Student: The target is gliding motility protein GldC from Bacteroidota, with this sequence: MSNETNNEIVKSSQIRFNVMLDKENLPVQIQWDADDADVDGLQESKAVILSLWDGLQQNALRIDLWTKDMNVEEMNLFMFQTLSTLGDTYERATNNPELAKEIREFAHHFGYKAEVFGPDHVH

The starting binder is a nanobody, numbered sequentially along its chain: QVQLAESGGGLVQPGGSLRLSCSASGGSFSLRDFGWYRQAPGKQRELVASIGALEFGGTNYADSVKGRFTISRDNVEKRVYLEMNNLKPEDTAVYYCNAIYYAEKYWGQGTQVTVSS

Tutor: All structures and outcomes here are computed predictions, untested by experiment.

Student: What does replacing the binder's Lys105 with His do?

Tutor: Lys105 to His leaves predicted binding about the same, so it is not kept. In the CDR3 loop, lysine forms a salt bridge with target Asp88 but lies near the positive target Arg104. Histidine rests against Asp88 and hydrogen bonds to it, so lost attraction and relieved repulsion may cancel.

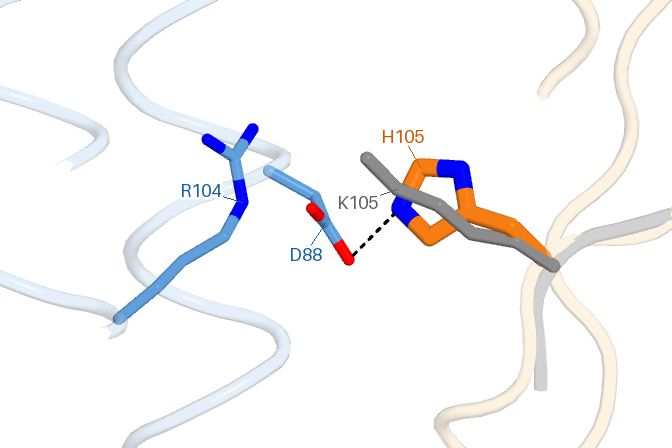
Lys105 to His, with the old side chain gray, the new one orange, and target Asp88 and Arg104 blue. These views use one predicted model apiece and draw its polar contacts as dashes; the text follows the consensus of the predictions, so the two can differ.

Student: What about Ser30 to Glu, in CDR1?

Tutor: That is predicted to diminish binding greatly. Serine hydrogen bonds to the target's Asp38 side chain and the backbone of Asp36 and Asp38. With glutamate, the binder cannot be placed reliably; a longer, negative side chain probably suits this acidic loop poorly.

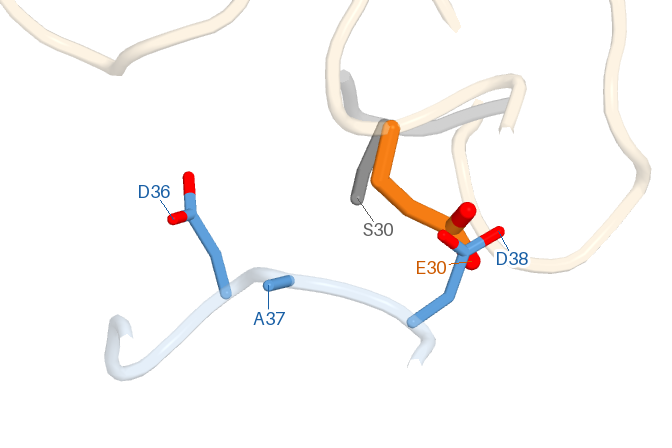
Ser30 to Glu, laid onto the earlier design's pose beside target Asp36, Ala37 and Asp38.

Student: And Ile51 to Asp, Glu55 to Ile and Lys105 to His together?

Tutor: This variant is predicted to boost binding and becomes the best design so far. In CDR2, Glu55 pairs with target Lys11 but sits near the negative target Asp36. Isoleucine contacts both, plus target Ser13, without that repulsion. Binder position 51 only grazes target Arg92 either way, His105 again bonds to target Asp88, and binder Lys78 gains a salt bridge to target Asp38, while binder Ser30 and Ser50 each lose a hydrogen bond. Removing the repulsion may help, but no single replacement can take the credit.

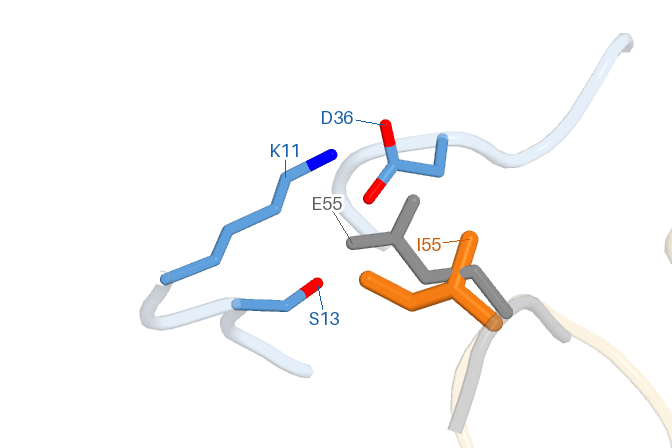
Glu55 to Ile, with target Lys11, Ser13 and Asp36.

Student: From there, how does Ile100 to Val fare?

Tutor: Predicted binding hardly changes, and isoleucine stays. This CDR3 residue lies against target Asp88 and Arg92, whereas the shorter valine just brushes Asp88. Binder Phe34 and Asn98 lose hydrogen bonds to Arg92, but binder Asp33 gains a salt bridge to it, perhaps compensating.

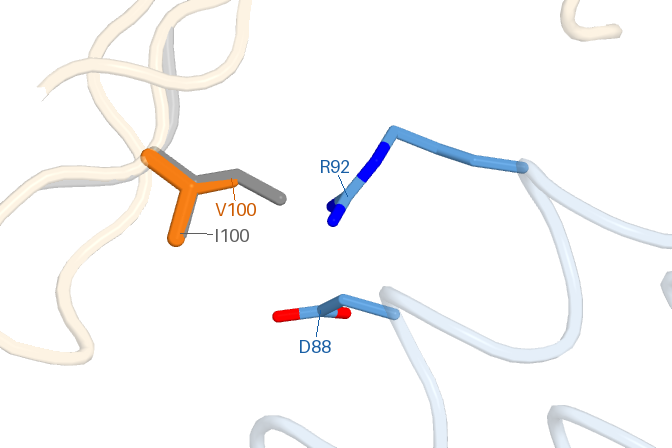
Ile100 to Val, with target Asp88 and Arg92.

Student: What happens with Phe34 to Gly?

Tutor: Binding is predicted to diminish sharply, and no dependable complex emerges. This CDR1 residue hydrogen bonds to target Arg92 through its backbone. Glycine could do that too, so the ring may matter for supporting the nanobody's fold and holding that backbone in place.

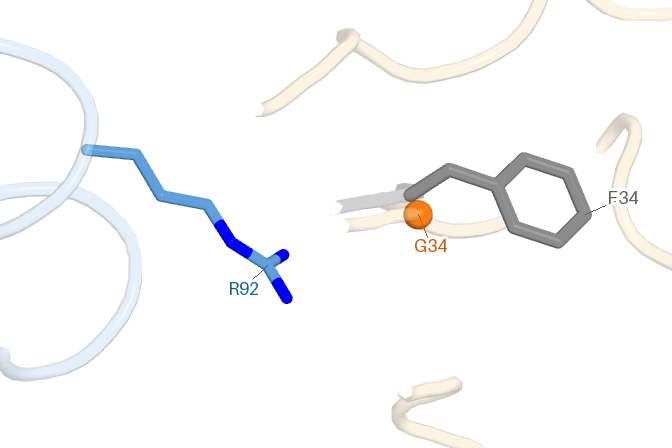
Phe34 to Gly, with target Arg92.

Student: And Ser50 to Tyr, in CDR2?

Tutor: It is predicted to diminish binding. Both residues contact target Arg92. Although binder Asp33 gains a salt bridge there, the binder loses Phe34's bond to Arg92, Leu47's contact with target Glu91 and Lys78's salt bridge to target Asp38. The bulky ring may shift how the binder sits.

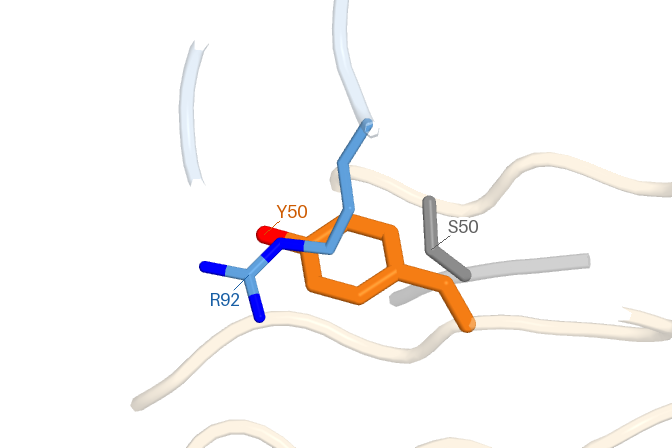
Ser50 to Tyr, with target Arg92.

Student: What does Ile100 to Tyr do?

Tutor: Predicted binding diminishes steeply. Isoleucine fits against target Asp88 and Arg92, but the tyrosine variant has no trustworthy placement. Since valine is tolerated, the likely problem is too little room for a large ring beside this target helix.

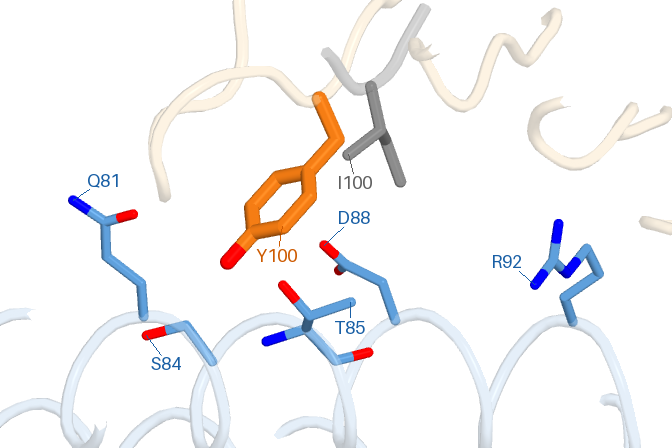
Ile100 to Tyr, with target Gln81, Ser84, Thr85, Asp88 and Arg92.

Student: How about Leu31 to Lys with Gly35 to Tyr?

Tutor: This CDR1 pair is predicted to diminish binding greatly, leaving the binder's position uncertain. Leu31 makes a hydrophobic contact with target Trp32, and Gly35 lies just within reach of target Arg92. Charge at the first site or bulk at the second could be responsible.

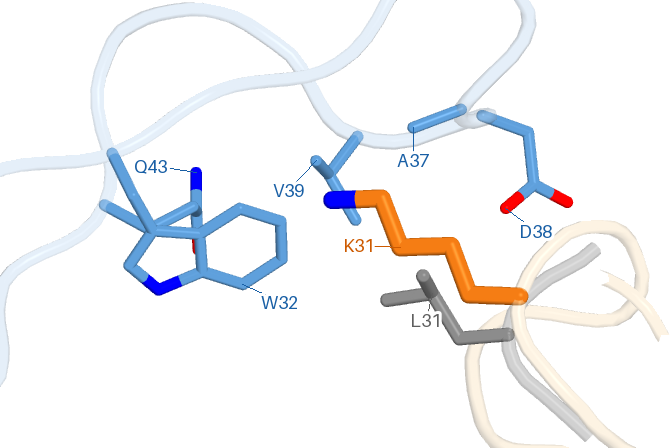
Leu31 to Lys, laid onto the earlier design's pose near target Trp32, Ala37 and Asp38.

Student: And Asp51 to Leu with Tyr102 to Trp?

Tutor: Together they are predicted to boost binding, and both carry forward. Asp51 grazes target Arg92, while leucine has no lasting target contact. Tyr102 has none either, while tryptophan just reaches target Gln81. Binder Asn60 gains a hydrogen bond to target Asn95, but these small changes do not clearly explain the gain.

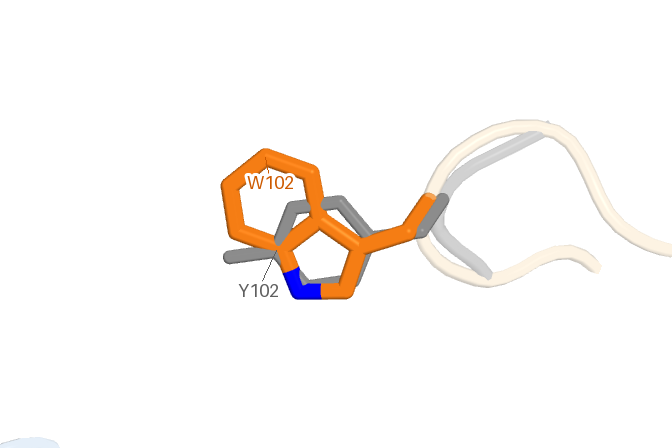
Tyr102 to Trp, with no target residue close enough to draw.

Student: What comes of Ser50 to Gln?

Tutor: Predicted binding gets a boost, making this the best design so far. Glutamine keeps the contact with target Arg92 and adds a hydrogen bond to its backbone, plausibly because the flexible amide reaches farther. Binder Asn60 trades its bonds to target Arg92 and Asn95 for one to the Glu91 backbone. Binder Leu31 also gains contact with target Ala37, while binder Leu47 leaves Arg92.

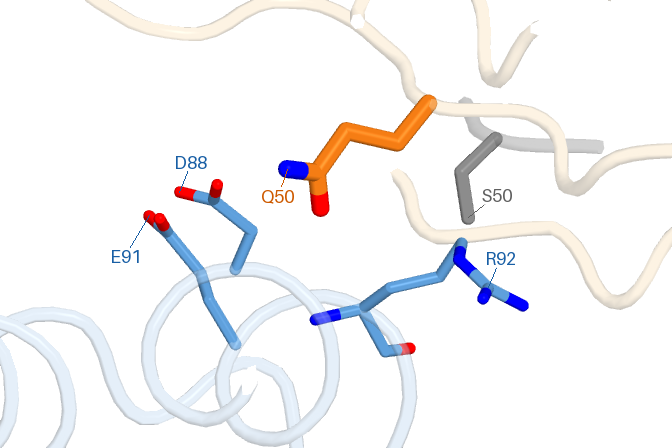
Ser50 to Gln, with target Asp88, Glu91 and Arg92.

Student: What about Phe29 to Tyr with Ile100 to Val?

Tutor: Binding is predicted to hold steady, and neither is kept. Binder position 29 bonds to target Asp38 through its backbone, which tyrosine preserves. Valine swaps isoleucine's firmer contact with target Asp88 for glancing ones with Thr85 and Asp88, and again seems tolerated.

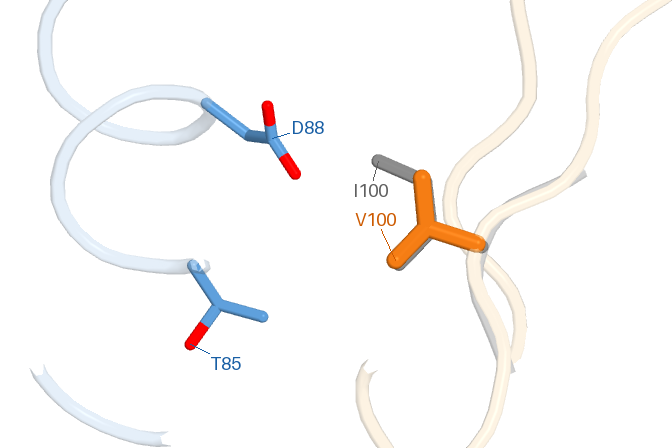
Ile100 to Val, with target Thr85 and Asp88.

Student: How does His105 to Tyr fare?

Tutor: It is predicted to boost binding and joins the best design so far. Histidine in this design only hydrogen bonds to target Asp88, whereas tyrosine also lies against it. Binder Trp102 now meets target Trp32 as well. The larger ring may seat CDR3 more snugly while still offering the carboxylate a hydrogen bond.

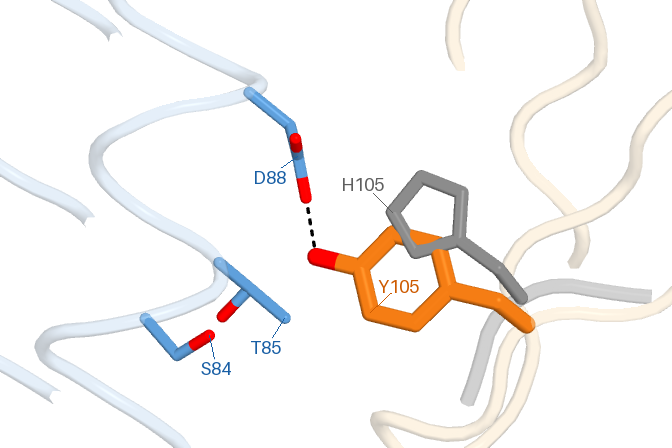
His105 to Tyr, with target Ser84, Thr85 and Asp88.

Student: And Leu54 to Tyr, in CDR2?

Tutor: That replacement is predicted to diminish binding greatly. Leucine rests on target Ala37. Tyrosine contacts the target's Ile15, Ala34, Asp36 and Ala37 and hydrogen bonds to its Ser13 and Asp36 backbone. However, binder Ser30, Leu31 and Leu47 lose contacts with target Asp36, Ala37 and Glu91, respectively. Accommodating the ring may cost more elsewhere than it gains locally.

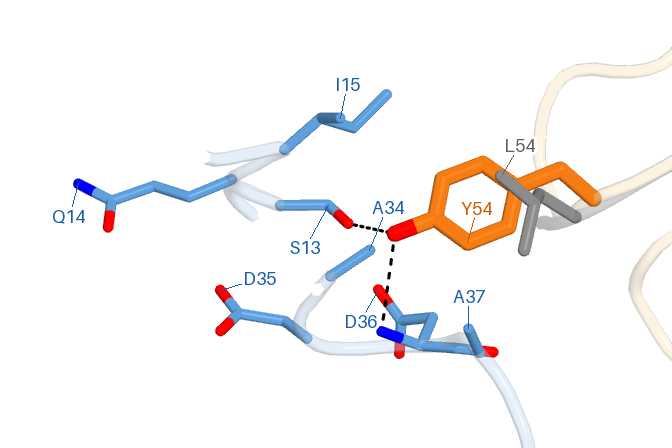
Leu54 to Tyr, with target Ser13, Ile15, Ala34, Asp36 and Ala37.

Student: What does Gln50 to Tyr do?

Tutor: Predicted binding diminishes sharply. Tyrosine still touches target Arg92 but lacks glutamine's hydrogen bond to its backbone, and binder Leu47 and Asn60 lose hold of target Glu91. Tyrosine also fares worse than serine here, which suggests that its bulk matters as well as the missing bond.

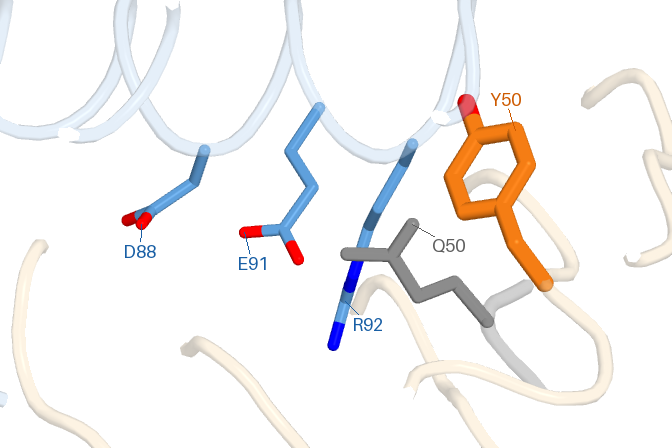
Gln50 to Tyr, with target Asp88, Glu91 and Arg92.

Student: How about Phe29 to Met with Thr59 to Gly?

Tutor: The pair is predicted to diminish binding by a wide margin. Methionine keeps the backbone bond to target Asp38, while glycine gives up threonine's faint contact with target Arg92. Despite some new contacts, binder Ser30 and Asn60 lose hydrogen bonds to the backbones of target Asp36 and Glu91. Either replacement might loosen its loop, but their effects cannot be separated.

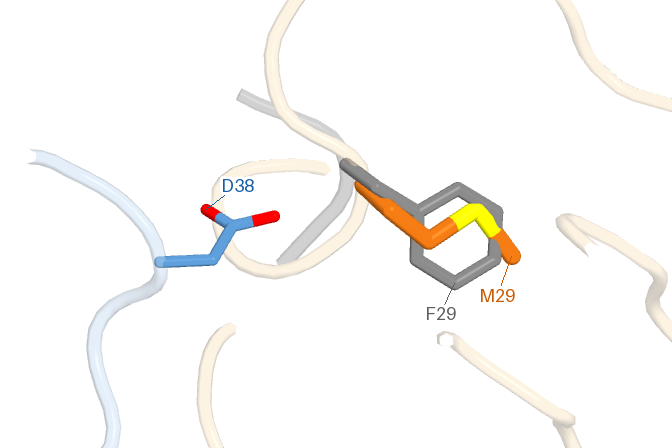
Phe29 to Met, with target Asp38.

Student: And Leu54 to Ile, Gly58 to Tyr and Ala103 to Pro?

Tutor: This variant is predicted to diminish binding severely, with no convincing arrangement on the target. Beforehand, Leu54 contacts target Ala37, Gly58 skims target Arg92, and Ala103 contacts target Gln81. Altered branching, added bulk or proline's rigid backbone could each interfere.

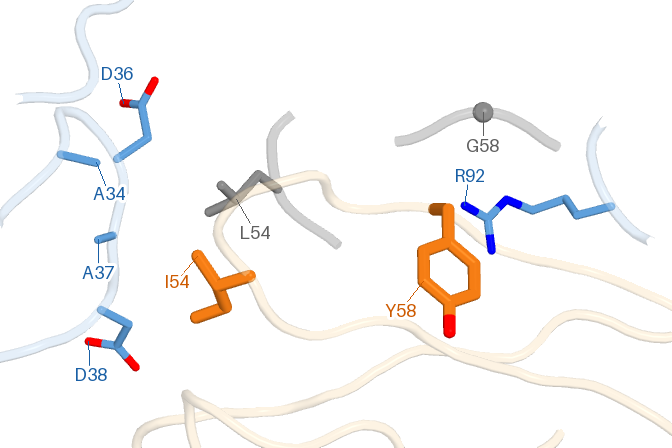
Leu54 to Ile and Gly58 to Tyr, with target Ala34, Asp36, Ala37, Asp38 and Arg92.

Student: Which design is best overall?

Tutor: It is the one that differs from the start by Ser50 to Gln, Ile51 to Leu, Glu55 to Ile, Tyr102 to Trp and Lys105 to Tyr. Together these are predicted to boost binding greatly, though confidence in the modelled interface is only moderate. Its sequence is: QVQLAESGGGLVQPGGSLRLSCSASGGSFSLRDFGWYRQAPGKQRELVAQLGALIFGGTNYADSVKGRFTISRDNVEKRVYLEMNNLKPEDTAVYYCNAIYWAEYYWGQGTQVTVSS

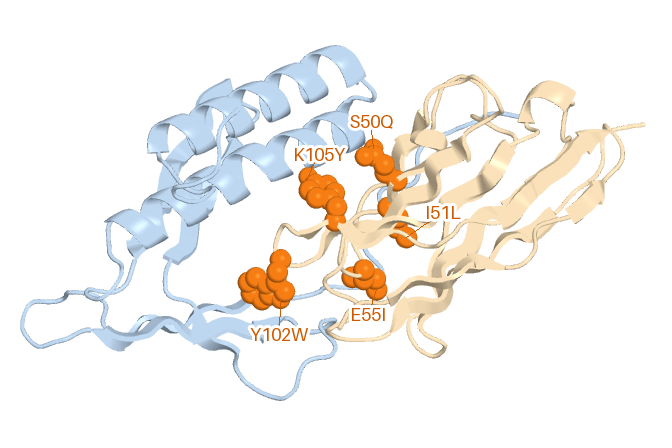
The whole final complex, with the target pale blue, the binder pale orange and side chains that differ from the start as orange spheres.

Student: So what does this target want from a binder?

Tutor: At the target's acidic loop around Asp36 and Asp38, the predictions favor hydrogen bonds from binder Ser28, Ser30 and the backbone of position 29. Nearby they favor hydrophobic binder residues: Leu31 and Trp102 against target Trp32, Leu54 against target Ala37, Ile55 beside target Lys11 and Asp36, and Phe56 against target Ser13 and Ile15. Most of these are supported by contacts or combined replacements rather than isolated ones.

Along the target's helix, they favor a flexible amide at binder position 50 to reach the backbone of target Arg92, whose charge pairs with binder Asp33. Target Asp88 is best served by isoleucine or valine at binder position 100 and a tyrosine at 105 that both touches it and hydrogen bonds to it.

In the binder, the predictions argue against glutamate at 30, glycine at 34, and tyrosine at 50, 54 or 100. A larger side chain seems to help only where it leaves the surrounding interface largely intact.